Nanobody mutations against a DUF5615 domain-containing protein from Verrucomicrobiota

The nanobody covers a patch of the target where acidic loops border a small greasy surface formed by helices. The acids invite positive charge and hydrogen bonds, while the leucines and a phenylalanine offer a place for nonpolar side chains. The target is a DUF5615 domain-containing protein from Verrucomicrobiota; DUF marks a domain of unknown function. Structures and binding effects on this page are all computed, and none was measured.

Target sequence: MLILDENYPESQVLRLRDWGIHVRVIGVELAQSGIKDDNLLPHLHRLSRPTLLTRDQDFFRAGLSHAKYCLVWLNVAEIRAAFFTRRFLSHPLFDTQAKRMGKVARVHPRGVHFWQLGERTLQATRWRDE
Starting nanobody sequence: QVQLVESGGGLVQAGGSLRLSCAVSGRTSSISRVGWFRQAPGKEREFVAGILWRLNYPYVADSAKGRFTISRDNAKNSVYLQMDSLKPEDTALYYCAARSIDGTGEGDGPEEYDYWGQGTQVTVSS

Folding the sequences together gives this model.
Amino acid sequence: MLILDENYPESQVLRLRDWGIHVRVIGVELAQSGIKDDNLLPHLHRLSRPTLLTRDQDFFRAGLSHAKYCLVWLNVAEIRAAFFTRRFLSHPLFDTQAKRMGKVARVHPRGVHFWQLGERTLQATRWRDE
Amino acid sequence: QVQLVESGGGLVQAGGSLRLSCAVSGRTSSISRVGWFRQAPGKEREFVAGILWRLNYPYVADSAKGRFTISRDNAKNSVYLQMDSLKPEDTALYYCAARSIDGTGEGDGPEEYDYWGQGTQVTVSS
């Protein structure tokens, strides 16, 4: 499932939904679950193979890698967040929930840098423009 | 709308240990980081350790690696700085600080932190 952080622009959320991309917004998820704690990790562990998309660079750390979720830092212009979200989800390395698990990714205009759980080296891939 | 209250400072012998506490209250959902800073006499305020609030992910400055540990108790909304193998050079006023979720800066300079406690004194005697 796709979870959008609070810093994901509302106009871009609407754009994803217009494209038929099913997303949940983290503030709504926390309120509906009754969890008062602002710690995201217990919440992510309750979800089925979540991918969290955020504009907060603090999420791009190798030590955050975990088998039960994917973290994605959108290092792109605010108005491009939906475009790069769709682009990321279409990339062969990330196009299924299973492929995303254990990854912590930085999405930027030229491609994706990512950590994979169990690997020490930051990995990189370019966008598939085809 | 976020309040921070430090406690646990005091006098300790070199090589000893001390645990600082920071009680975090108010709109804690608006916080992205909580950090510990210190200011020794005649020096600038410097970052010691931080925690990514929403991910419960601790990190420490190079000067604190292997000696200091930061942790969060979610039930109490408290942040702890465990200081071991204390040296006279660790003598300082220790501050707890919080950065808003709206912050975009990369580093942990004091200017990145929006809310500050009043500080707790740590004195390490030789």

Residues are numbered sequentially along each chain, not by an antibody scheme. In the starting design, CDR2 covered the middle of the patch. Binder R54 formed salt bridges with target D5 and D56, and L55 packed on target L40, L41, F59 and L64. In CDR1, T28 and S29 hydrogen-bonded to target D38, and R33 paired with D58. In CDR3, R99 paired with D56 and D58, while the backbones of T104 and G105 hydrogen-bonded to Q57. This design was the current lead when the trials began.

Trial 1 combined R54K+L55V, both in CDR2. The pair was predicted to weaken binding severely, so the current lead stayed. R54 had bridged target D5 and D56 and packed on L40 and F59, beside L55 in its greasy contacts. The model could not place the variant reliably. Lysine keeps the positive charge and valine stays nonpolar, so the likelier problem is lost reach and bulk, though the two effects cannot be separated.

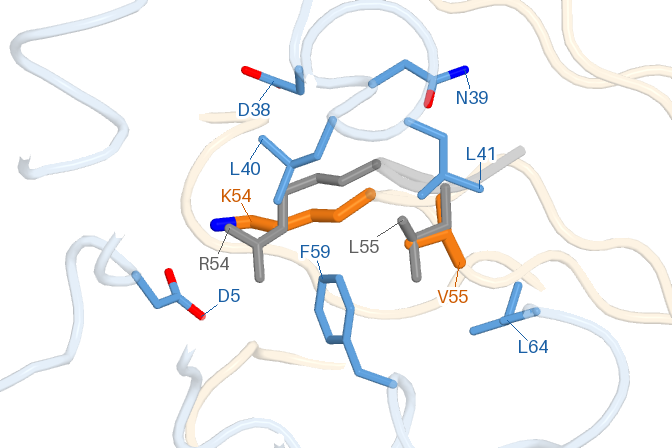
Close-up of R54K+L55V, with the old side chains in gray, the new ones in orange and target residues including D5, D38, L40, F59 and L64 in blue. Dashes in these pictures mark polar contacts in a single prediction; the text counts only contacts that most of the models share.

Trial 2 tested R33L in CDR1 with Y57L in CDR2. Together they were predicted to impair binding by a wide margin, and the lead was kept. R33 had formed a salt bridge with target D58, while Y57 had packed on R61, G63 and L64. No dependable placement came out for the double variant. Leucine cannot pair with an acid, which probably hurt at position 33; the share due to Y57L is unknown.

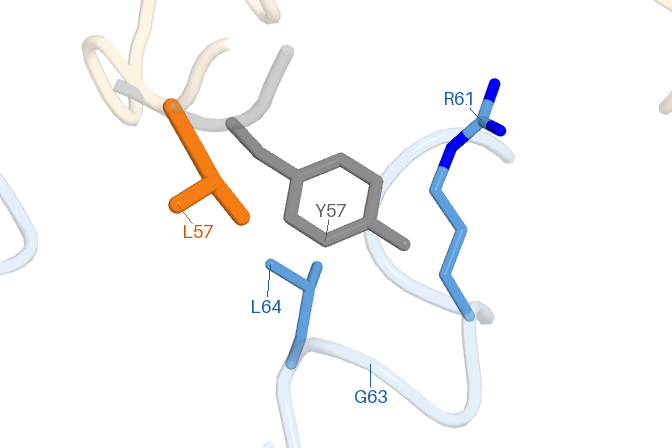
Close-up of Y57L beside target residues R61, G63 and L64.

Trial 3 joined L55K in CDR2 to E106P in CDR3. The result was computed to be strongly unfavorable, leaving the lead unchanged. L55 had sat against target L40, L41, F59 and L64, and E106 had packed on Q57. The predicted complex was too uncertain to read new contacts from. A charged lysine is a poor match for that nonpolar pocket, a plausible reason for the loss, but this trial alone could not clear E106P.

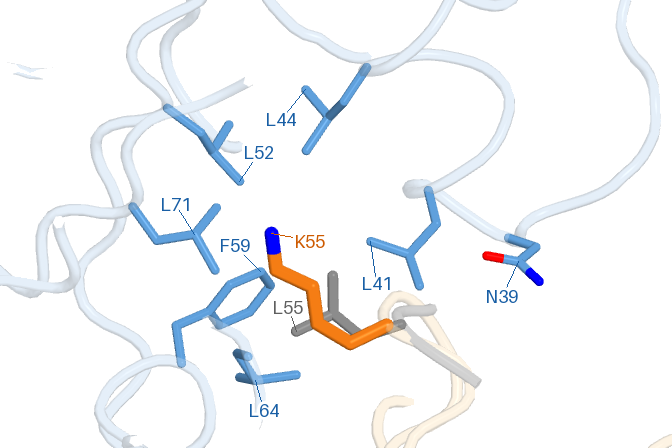
Close-up of L55K laid onto the earlier design's pose, near target residues L41, F59 and L64.

Trial 4 paired S29K in CDR1 with G105D in CDR3. It was predicted to diminish binding greatly, and the lead did not change. The backbone of S29 had hydrogen-bonded to target D38, and that of G105 to Q57. The variant had no trustworthy pose. Lysine's charge should suit an acidic neighbor, so charge at position 29 does not explain the result, and the blame could not be divided.

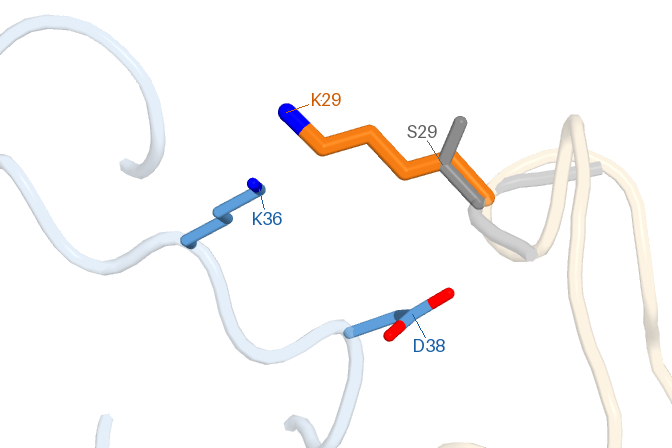
Close-up of S29K laid onto the earlier design's pose, near target residues K36 and D38.

Trial 5 brought together S32A in CDR1 and L55I in CDR2. This pair was predicted to improve binding clearly and became the current lead. Position 32 made only slight contact before and after, near target D56 and, with alanine, D58. I55 still packed on L41, F59 and L64, but no longer on L40. Elsewhere, R99 lost its salt bridge with D56, and R33 no longer sat close to the like-charged R61. Isoleucine preserved the nonpolar character the pocket seems to want, but the contacts do not show which mutation helped.

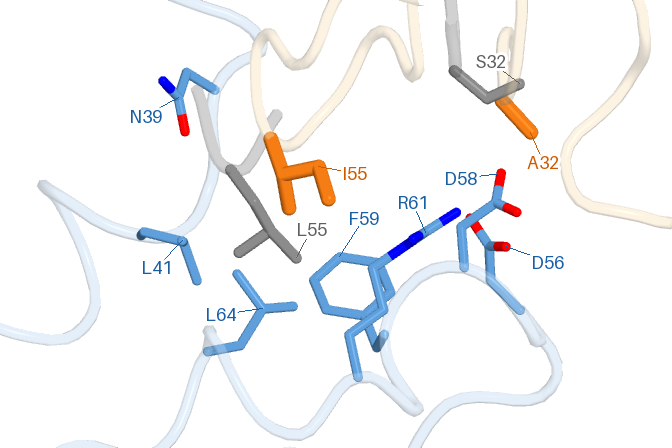
Close-up of S32A+L55I with target residues L41, D56, D58, F59 and L64.

Trial 6 changed two arginines at once, R33Y in CDR1 and R54N in CDR2. Binding was predicted to weaken drastically, so the lead from trial 5 remained. R33 had paired with target D58, and R54 with D5 and D56. The variant could not be positioned with confidence. Both replacements are uncharged, so removing two positive charges from an acidic surface is a reasonable explanation for the combined loss.

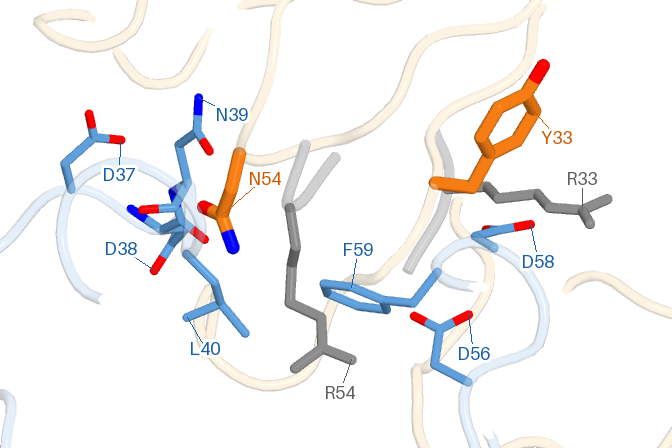
Close-up of R33Y+R54N laid onto the earlier design's pose, with target residues D38, L40, D56, D58 and F59.

Trial 7 tried S29A in CDR1 with L52V in CDR2. It was computed to be markedly unfavorable and was not carried forward. In the lead, S29 had only light contact with target E6 and D38; A29 kept only the touch on E6. V52 still packed on D58 but lost R61, consistent with its smaller size. T28 also lost its hydrogen bond to D38, and W53 and R54 lost packing. New contacts from Y57 to L64 and Y59 to R61 did not make up for this in the prediction.

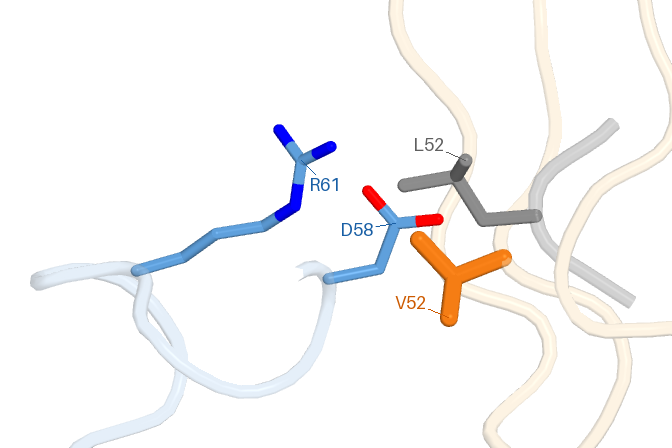
Close-up of L52V with target residues D58 and R61.

Trial 8 combined Y57E in CDR2 with E106P in CDR3. The change was predicted to strengthen binding, and the double variant took over as the current lead. Y57 had no steady target contact in the previous lead, whereas E57 lightly met target R61. Position 106 stayed in slight contact with Q57. Glutamate's negative charge may suit R61, but the contact is too weak to explain the gain with any certainty.

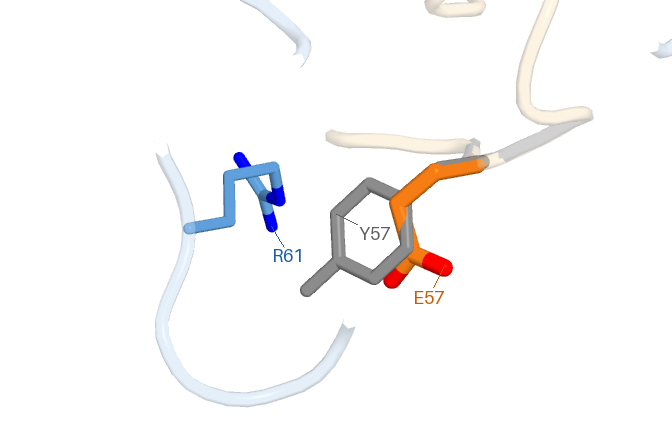
Close-up of Y57E near target residue R61.

Trial 9 put R54K in CDR2 together with P106L in CDR3. It was predicted to impair binding severely, and the lead held. R54 had bridged target D5 and D56; P106 had only brushed Q57. The model again gave no reliable arrangement for the variant. As in trial 1, retaining a positive charge with lysine was not enough, perhaps because arginine's larger charged group serves two acids better, although P106L may have contributed.

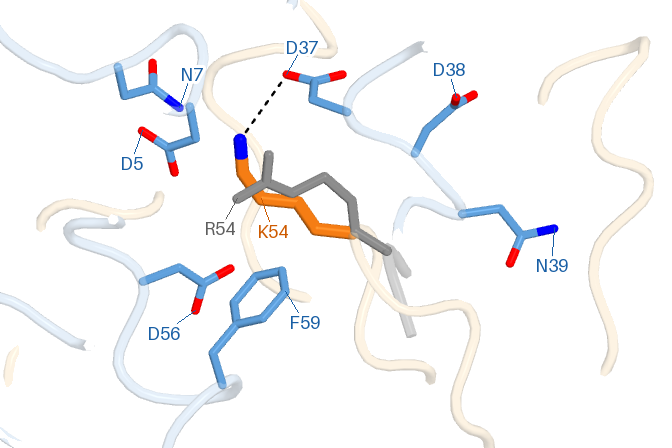
Close-up of R54K with target residues D5, D38, D56 and F59.

Trial 10 tested R54D in CDR2 and G105A in CDR3. The pair was predicted to diminish binding by a large margin, and the lead stayed in place. R54 had faced target D5 and D56, while the backbone of G105 had hydrogen-bonded to Q57. No usable pose emerged. Aspartate would put negative charge beside two acids, a likely source of repulsion, but the effect of G105A remains unresolved.

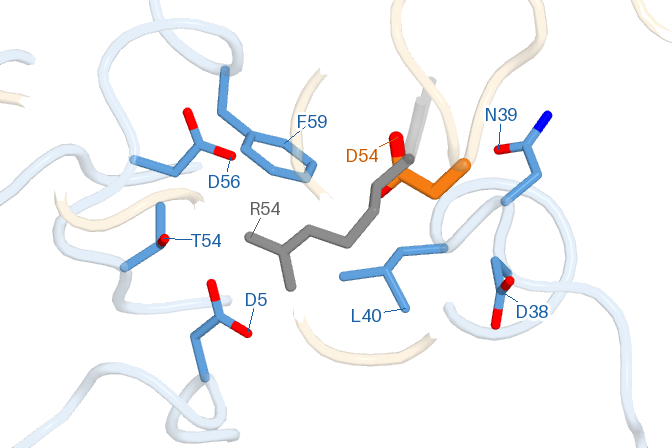
Close-up of R54D laid onto the earlier design's pose, with target residues D5, L40, D56 and F59.

Trial 11 joined R27M in CDR1 to D102W in CDR3. It was predicted to boost binding clearly and became the new current lead. Position 27 had no steady target contact before or after. D102 had lightly met target N7 and R55, while W102 packed on N7. The larger aromatic surface may have helped, but R27M was not tested separately.

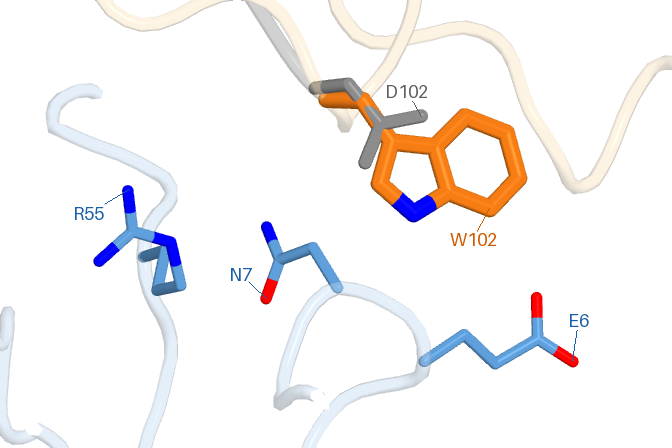
Close-up of D102W with target residues E6, N7 and R55.

Trial 12 made I101V and G105T, both in CDR3. The outcome was computed to be far less favorable than the lead, which was retained. I101 had packed on target E6 and N7, with a backbone hydrogen bond to N7. V101 kept that bond but packed only on N7, fitting its smaller side chain. T105 kept the backbone hydrogen bond to Q57, W102 gained packing on E6, and R54 lost packing on L40. These modest shifts do not explain so large a drop.

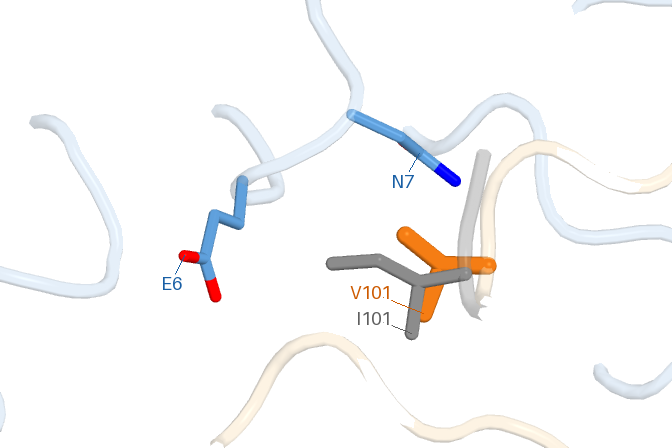
Close-up of I101V with target residues E6 and N7.

Trial 13 combined A32H in CDR1 with W53Y in CDR2. Binding was predicted to weaken sharply, and the lead was unchanged. A32 had only grazed target D56 and D58, whereas W53 had hydrogen-bonded to D38 and packed on it. The variant's placement was too uncertain to interpret. Tyrosine is aromatic and polar but smaller than tryptophan, so lost bulk may matter; A32H could equally be responsible.

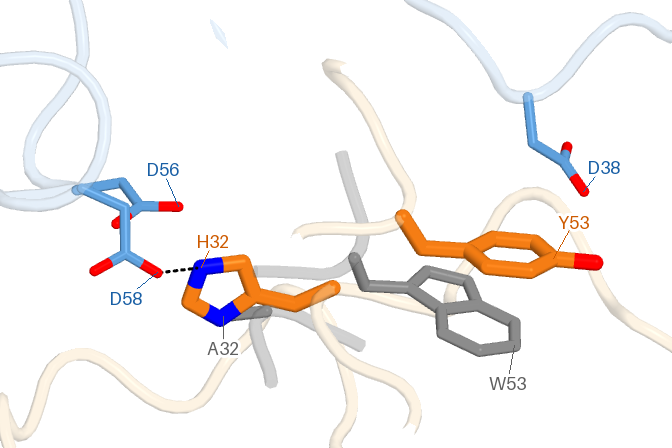
Close-up of A32H+W53Y with target residues D38, D56 and D58.

Trial 14 tested I101T and G105K in CDR3. They were predicted to impair binding greatly, so the lead remained. I101 had packed on target E6 and N7 and bonded to N7 through its backbone; T101 only skimmed N7 and D56. K105 lost the backbone hydrogen bond to Q57. Farther away, T28 and W53 lost hydrogen bonds to D38, while S29 gained one to E6. Threonine's smaller nonpolar surface may have contributed to a broader loosening.

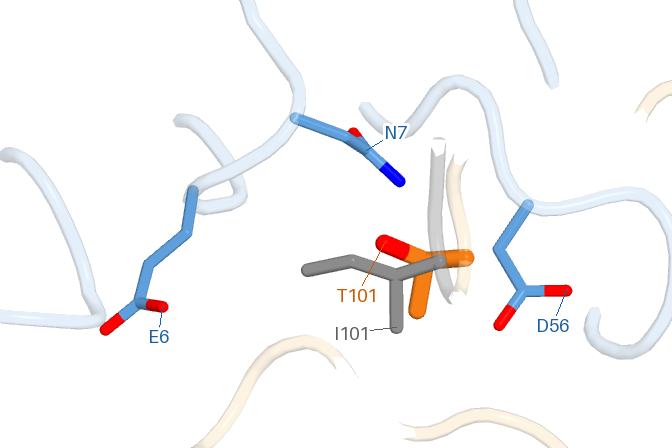
Close-up of I101T with target residues E6, N7 and D56.

Trial 15 paired R33M in CDR1 with G105V in CDR3. The prediction was strongly unfavorable, and the lead was kept. R33 had packed on target D58 and formed a salt bridge with it; the backbone of G105 had bonded to Q57. No firm pose was available for the variant. Methionine is long but uncharged, so loss of the pairing with D58 is a sensible explanation, with G105V a possible contributor.

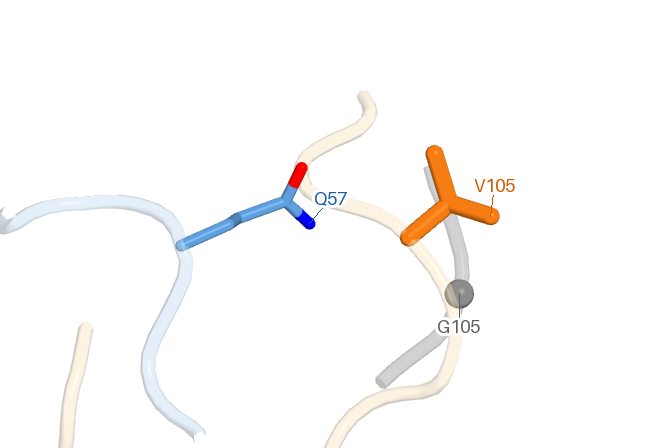
Close-up of G105V laid onto the earlier design's pose, near target residue Q57.

Trial 16 combined S29D in CDR1 with N56A in CDR2. It was predicted to weaken binding severely and was not adopted. S29 had lightly contacted target E6 and D38, and N56 had lightly contacted N39. The model did not settle on a credible pose. Aspartate adds negative charge near two acids, which may have been unwelcome, but N56A was never isolated.

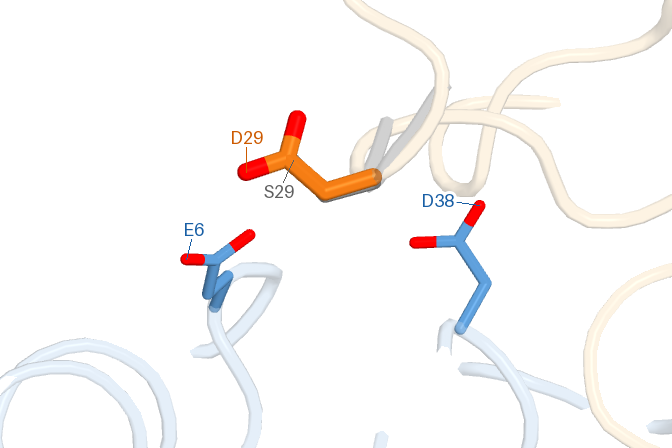
Close-up of S29D laid onto the earlier design's pose, near target residues E6 and D38.

The overall best was the lead from trial 11, carrying R27M+S32A+L55I+Y57E+D102W+E106P. It was predicted to bind far better than the starting design, with a confidently modelled interface.

Final nanobody sequence: QVQLVESGGGLVQAGGSLRLSCAVSGMTSSIARVGWFRQAPGKEREFVAGILWRINEPYVADSAKGRFTISRDNAKNSVYLQMDSLKPEDTALYYCAARSIWGTGPGDGPEEYDYWGQGTQVTVSS

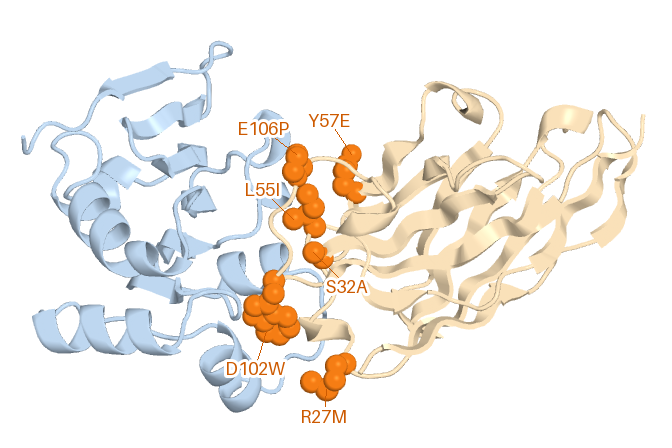
The whole final complex, with the target in pale blue, the binder in pale orange and the side chains that differ from the start as orange spheres.

For this target, the predictions favor a binder that matches positive charge to the acids and keeps compact nonpolar groups over the greasy patch. Arginine at 54, facing D5 and D56, looks central: lysine, asparagine and aspartate all appeared in failed pairs. Arginine at 33, facing D58, has similar support, since leucine, tyrosine and methionine all accompanied large losses. Position 55 needs a nonpolar side chain that fits L41, F59 and L64; isoleucine was in a successful pair, while valine and lysine were in failed ones. W53 is worth keeping against D38, and I101 and W102 against the E6 and N7 edge. Glycine at 105 is the cautious choice, as all five replacements occurred in failed pairs, even when the hydrogen bond to Q57 survived. Serine at 29 also deserves caution, though its light contacts do not explain why. Proline at 106 was tolerated in a successful pair, so its earlier failure alongside L55K points more toward the lysine. Above all, the predictions advise against removing the arginines that face acids or placing charge in the greasy pocket. Because every trial changed two residues, these remain leanings rather than proven single-residue effects.